Side-chain changes in a minibinder against a cyanobacterial four-helix bundle protein

A tryptophan near the C-terminus marked the site on the target, a four-helix bundle protein from Cyanobacteriota. The site joined that residue's helix to the target's N-terminal segment, and the binder was a 63-residue miniprotein.

Target sequence: MQDFIHSYQELQVYQLAFDSSVEIYQLSQGFPEAEKDLLTRQMLTASRSACASIAAAWGKRRYRRAFVATLSDAQAEAAEMQTWIQIAMACGYLGGEAGQTLFGRYRLIFSALDRLIGDASVWLKPLGEEL

Starting binder sequence: MSDDALRRRLGHLTPDQGLKRLFENLEDEKDKRKVLRILSESEDPATRKVAESLIKKYGLEPD

Computed backbone of the complex, before any changes:
């Protein structure tokens, strides 16, 4: 029963992080030019890194510490996004409804990663398979 | 496979592809029937619909 799915793309948390990162890009196009190399850059970087770290963790499933550490990096990016979204809302760059929706999504991403880390043993590749 | 081991895998997978792929890759019919029961009992309508589709496609019943 190992490797019953082919890709990290079959994980719900990856799909949520991916879709959220696309929406952050779309909404950030309306942010002031003054933020281009500041808040906008921070949000684009964090949202994309969360998504990429989930994908990278999938490639590290032979090593529990590396798998968990890389998923924890994705959690940290999701927490950063919650902060950046609150700042964007407070500055008036995001509407309240769109901002609250995205904030909630990054809370869900954070908790889903916590559950995935708690279930890490389910996804690890045993070393014995290589022998 | 135990119910707990199956639920720990199923809970992380997308309804539109991940659940179906896991089901189809199970080798043991007993495990397939357990998955059908677990999916049929889900509070998520999309997940229950996946169970109904698999039951019909493979002619298998939940245990």
């Amino acid at each position: 029963m190992q490797d019953f799915i082919h890709s990290y793309q079959e994980l719900q948390v990856y799909q949520l992080a991916f879709d959220s990162s696309v929406e952050i890009y779309q909404l950030s196009q309306g942010f002031p030019e003054a933020e281009k190399d500041l808040l906008t850059r921070q949000m684009l970087t964090a949202s994309r890194s969360a998504c990429a770290s989930i994908a990278a963790a999938w490639g590290k499933r032979r090593y529990r510490r590396a798998f968990v550490a890389t998923l924890s990096d994705a959690q940290a990016e999701a927490a950063e996004m919650q902060t950046w979204i609150q700042i964007a809302m407070a500055c008036g760059y995001l509407g309240g409804e769109a901002g609250q929706t995205l904030f909630g999504r990054y809370r869900l991403i954070f908790s889903a990663l916590d559950r995935l880390i708690g279930d890490a043993s389910v996804w690890l590749k045993p070393l014995g398979e290589e022998l | 496979m135990s119910d707990d081991a199956l639920r720990r895998r199923l809970g992380h997978l997308t309804p539109d592809q991940g659940l179906k792929r896991l089901f189809e890759n199970l080798e043991d019919e007993k495990d397939k029937r357990k998955v059908l029961r677990i999916l049929s009992e889900s509070e998520d309508p999309a997940t229950r619909k996946v169970a109904e589709s698999l039951i019909k496609k493979y002619g298998l019943e939940p245990d």

All structures and binding outcomes were computational estimates, and none was measured.

Initially, the binder's first helix lay against target Asp119, Val122 and Trp123. Binder His12 and Thr14 formed backbone hydrogen bonds with target Gln12 and Glu10, respectively, and the second helix covered target Phe4. Below, residues belong to the binder unless assigned to the target.

Trial 1. The changes p.Ala5Lys and p.Leu19Gln were logged together, and predicted affinity improved greatly over the start. Neither original residue had touched the target steadily. Lys5, in the first helix, now rested on target Val122, while Gln19, in the second, grazed target Gln12. Arg9 also gained a salt bridge to target Asp3. Both changes were kept, although neither could be credited alone.

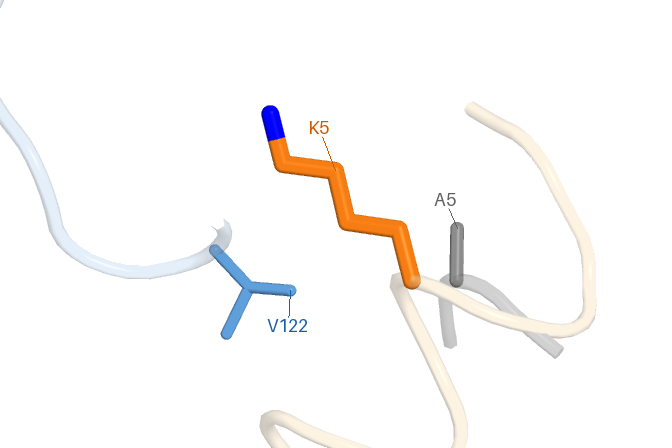
The p.Ala5Lys change beside target Val122, with the old side chain gray, the new one orange and target residues blue. Here and below, any dashes link polar atoms that lie close in one sampled model; a bond that most other predictions lack is treated as absent in the text.

Trial 2. For p.Arg21Glu, the computed call was far worse. Arg21, in the second helix, had formed a hydrogen bond to target His6 and a salt bridge to target Glu10. The variant could not be placed reliably, plausibly because the two glutamates repelled each other.

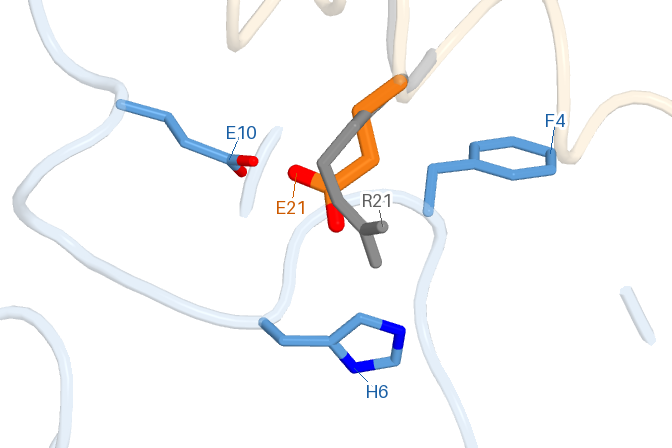
The p.Arg21Glu variant laid onto the earlier pose, with target Phe4, His6 and Glu10.

Trial 3. The p.Asn25Lys substitution reduced predicted affinity. Asn25, in the second helix, had lain against target Phe4, whereas lysine hardly reached it, and Arg9 lost its salt bridge. A long, charged side chain probably covered the ring less well than a compact amide.

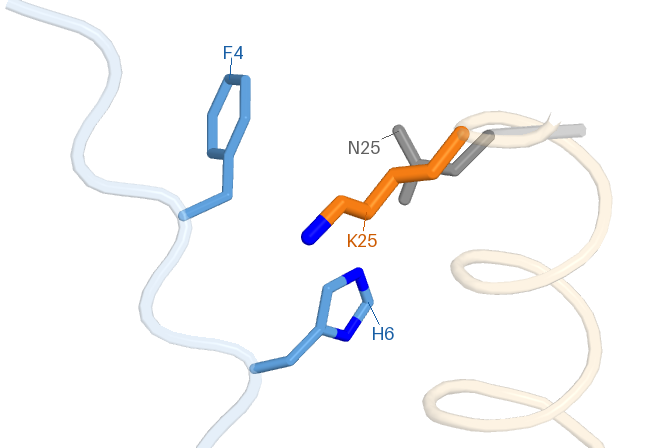
The p.Asn25Lys change with target Phe4 and His6.

Trial 4. The predicted affinity class for p.Arg21Lys was essentially unaltered. Lysine preserved the salt bridge to target Glu10 but not the hydrogen bond to target His6, suggesting that this bond mattered little. Arg21 stayed.

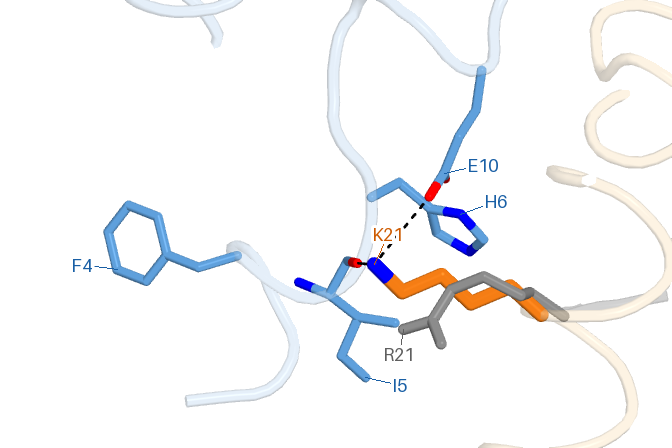
The p.Arg21Lys change with target Phe4, Ile5, His6 and Glu10.

Trial 5. Variant p.Thr14Met had lower modelled affinity than the running best. This loop position kept its backbone pairing with target Glu10 and reached target Gln15, but lost a second hydrogen bond to the target Glu10 backbone. The added packing apparently did not compensate for threonine's hydroxyl and compact shape.

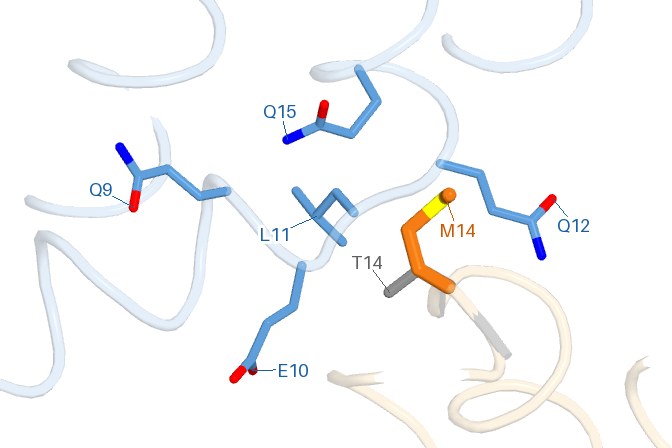
The p.Thr14Met change with target Glu10, Gln12 and Gln15.

Trial 6. With p.Gln17Thr and p.Asn25Trp logged together, predicted affinity worsened. Loop residue Gln17 had leaned on target Glu10, which the shorter threonine only brushed. Tryptophan met target Phe4 as asparagine had, and Arg9 lost its salt bridge. The cost could not be assigned to either change.

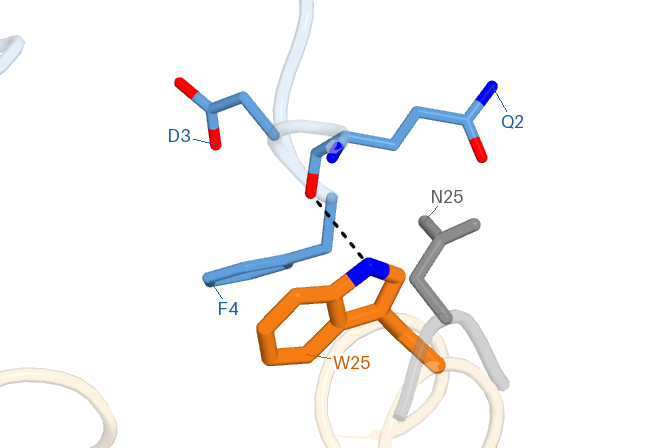
The p.Asn25Trp change with target Gln2, Asp3 and Phe4.

Trial 7. For p.Arg9Met, the computed call was better. This first-helix position gave up its salt bridge to target Asp3 and its hydrogen bond to the target Val122 backbone. Methionine still lay against target Val122 and Trp123 and added target Phe4, so a flexible nonpolar chain seemed to suit this hydrophobic cluster. Met9 was carried forward.

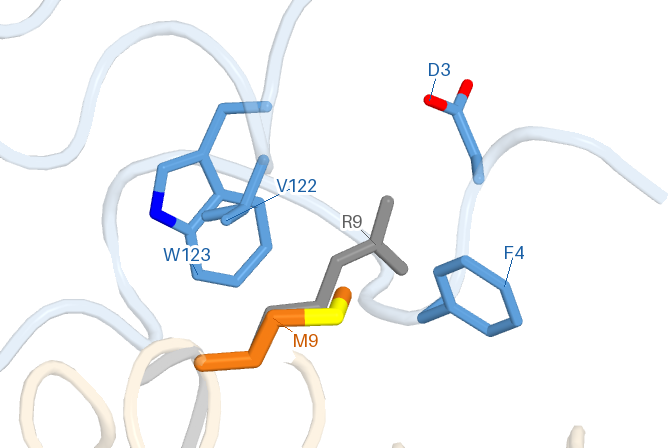
The p.Arg9Met change with target Asp3, Phe4, Val122 and Trp123.

Trial 8. The p.Leu13Ser substitution reduced predicted affinity. The loop backbone still bonded to target Gln12, but leucine's contacts with target Ile5 and Trp123 disappeared. Small, polar serine probably left that surface poorly covered, despite new contacts by neighbouring residues.

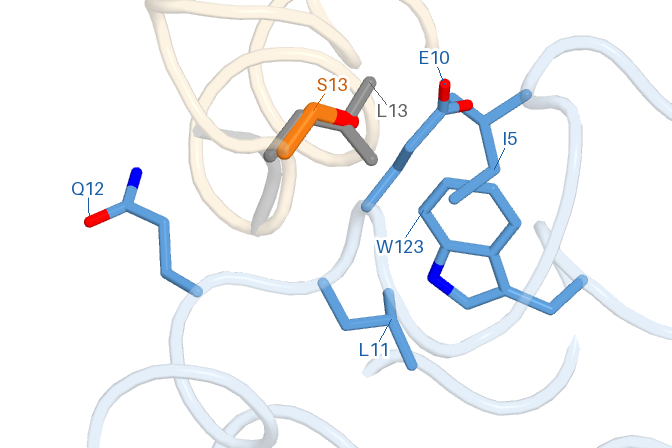
The p.Leu13Ser change with target Ile5, Gln12 and Trp123.

Trial 9. The predicted affinity class for p.Leu26Met was about the same. Both side chains reached target Phe4 from the loop after the second helix, suggesting that either nonpolar residue served, although Met9 lost contact with that ring. Leu26 was retained.

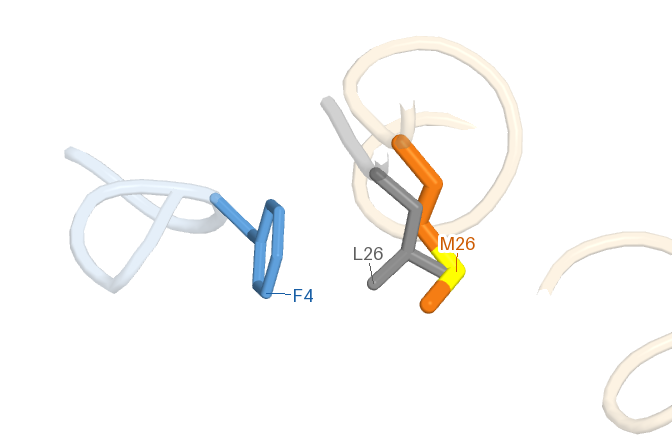
The p.Leu26Met change with target Phe4.

Trial 10. Variant p.Thr14His had lower computed affinity than the running best. Packing shifted from target Gln12 to target Gln15, and only the backbone pairing with target Glu10 survived of the two hydrogen bonds. As with methionine, the missing hydroxyl or extra bulk was a likely cause.

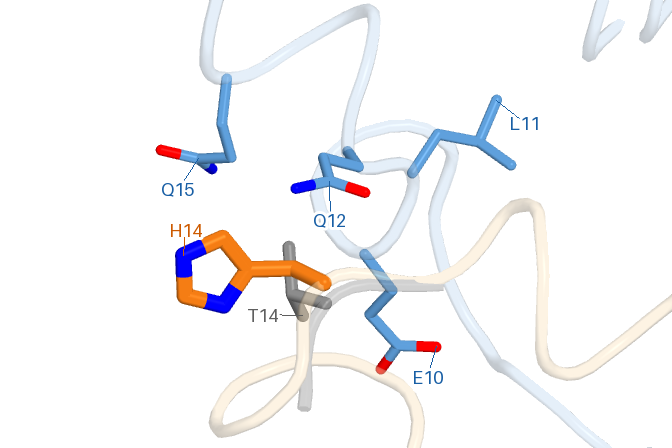
The p.Thr14His change with target Glu10, Gln12 and Gln15.

Trial 11. When p.Glu27Lys was logged, predicted affinity was maintained. Neither residue at this loop position engaged the target consistently, which probably explained why charge reversal was tolerated. The change was not kept.

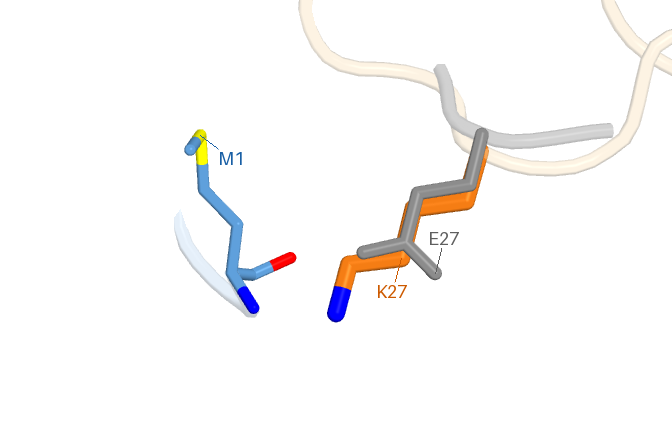
The p.Glu27Lys change with target Met1.

Trial 12. For p.Gln17Ser, the computed call was better. Glutamine had only skimmed target Gln9 and Glu10, whereas serine hydrogen-bonded to the latter. New backbone bonds linked Gly18 to target Glu10 and Gly11 to target Gln12, although Thr14 and Arg21 each lost a hydrogen bond. The short side chain may have let the loop settle closer. Ser17 joined the running best.

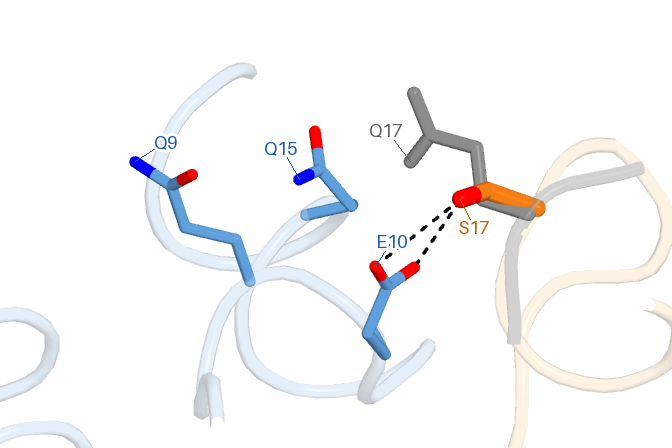
The p.Gln17Ser change with target Gln9, Glu10 and Gln15.

Trial 13. The p.Arg21Ile substitution enhanced predicted affinity and was kept. Isoleucine preserved contact with target Ile5 and replaced the salt bridge to target Glu10 with packing. Positive charge was thus dispensable here, perhaps because Ser17 and Gly18 now supplied that glutamate with polar partners.

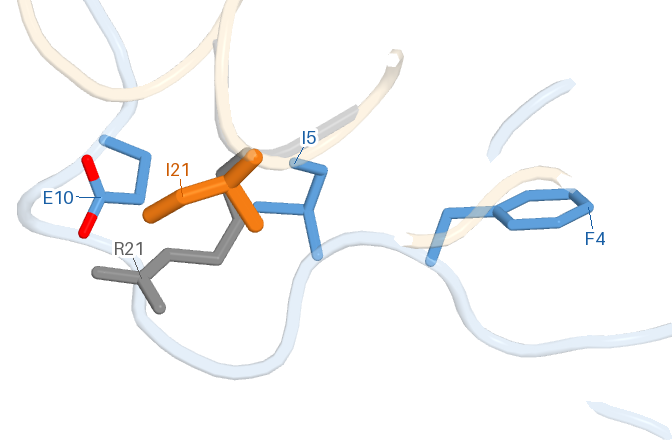
The p.Arg21Ile change with target Phe4, Ile5 and Glu10.

Trial 14. The predicted affinity class for p.Met9Leu was compromised. Leucine held target Val122 and Trp123 but missed target Phe4. Methionine's unbranched reach may have fitted better, although the same contact had vanished without evident cost in trial 9.

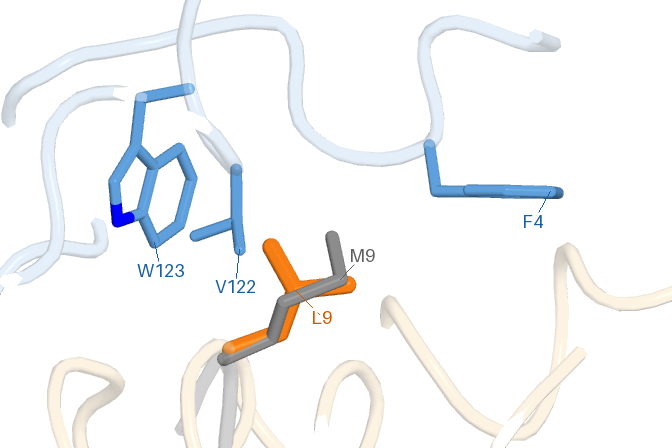
The p.Met9Leu change with target Phe4, Val122 and Trp123.

Trial 15. The variant combining p.His12Met and p.Leu13Gly had far lower modelled affinity than the running best, with no dependable binding arrangement. His12, ending the first helix, had rested on target Arg115 and Leu116 and hydrogen-bonded to target Asp119. Leu13 had covered target Ile5, Glu10 and Trp123. Replacing both probably disrupted the centre of the interface, but their shares were not separable.

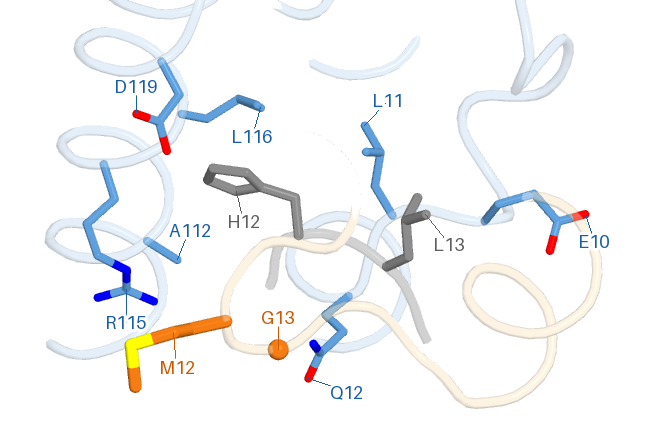
The p.His12Met and p.Leu13Gly variant laid onto the earlier pose, with target Gln12, Arg115, Leu116 and Asp119.

Trial 16. With p.Leu13Gln logged, predicted affinity worsened sharply, and the binder's placement became uncertain. Glutamine offered a polar amide where leucine had met target Ile5 and Trp123. Together with the serine result, this suggested a need for nonpolar bulk.

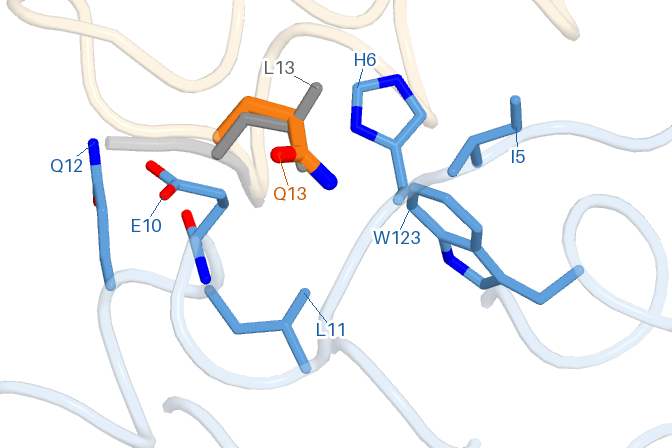
The p.Leu13Gln change with target Ile5, Glu10 and Trp123.

Trial 17. For p.Leu26Glu, the computed call was worse. Glutamate touched target Phe4 as leucine had, so contacts alone did not explain the loss. Since methionine was tolerated, a carboxylate against the aromatic ring was a plausible liability.

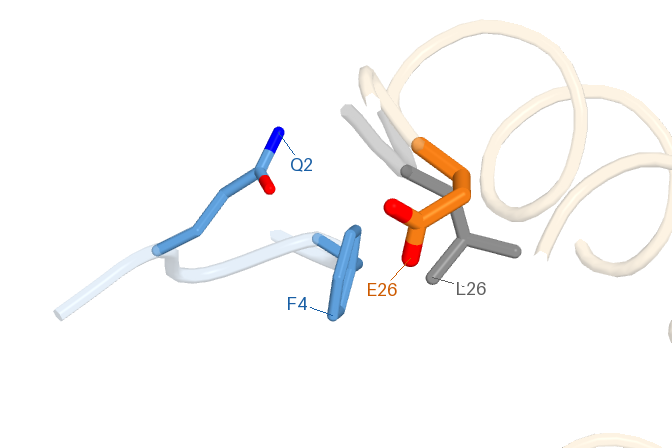
The p.Leu26Glu change with target Gln2 and Phe4.

Trial 18. The p.Leu10Tyr substitution greatly reduced predicted affinity, and no convincing complex emerged. Leu10, in the first helix, had made only glancing contact with target Gln12, which hardly accounted for the result. The larger ring may have disturbed the binder's own packing.

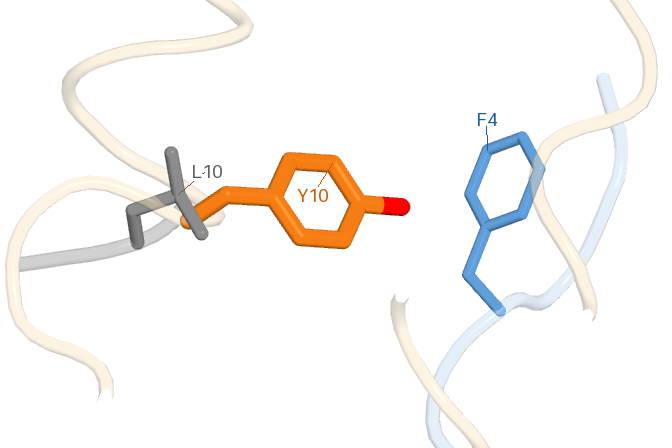
The p.Leu10Tyr variant laid onto the earlier pose, with target Phe4.

The best design overall came from trial 13 and carried p.Ala5Lys, p.Arg9Met, p.Gln17Ser, p.Leu19Gln and p.Arg21Ile. It was predicted to bind far better than the start, with a confidently modelled interface.

Final binder sequence: MSDDKLRRMLGHLTPDSGQKILFENLEDEKDKRKVLRILSESEDPATRKVAESLIKKYGLEPD

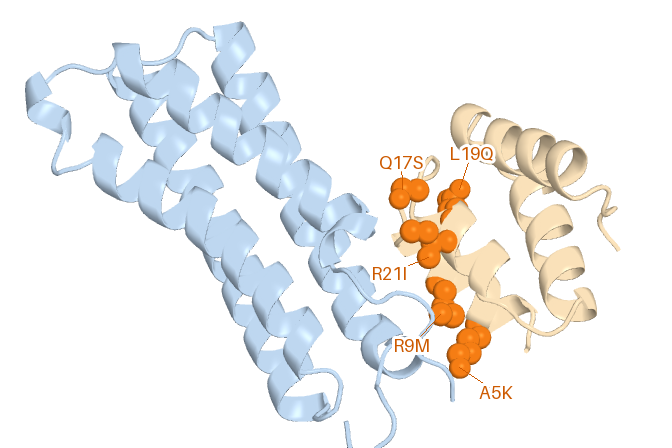
The final complex, with the target pale blue, the binder pale orange and side chains differing from the start as orange spheres.

The predictions favored nonpolar cover for target Phe4, Ile5, Val122 and Trp123, supplied by methionine at binder position 9, leucine at 13, isoleucine at 21, and leucine or methionine at 26. They also favored compact polar residues, with Thr14 and Ser17 beside target Glu10 and Asn25 against target Phe4. Arg8 and His12 engaged target Asp119 and Leu22 met target Phe4, though none was tested alone, and Lys5 and Gln19 were assessed only as a pair. The predictions disfavored glutamate at 21 or 26, polar residues at 13, larger residues at 14, lysine at 25, leucine at 9 and tyrosine at 10.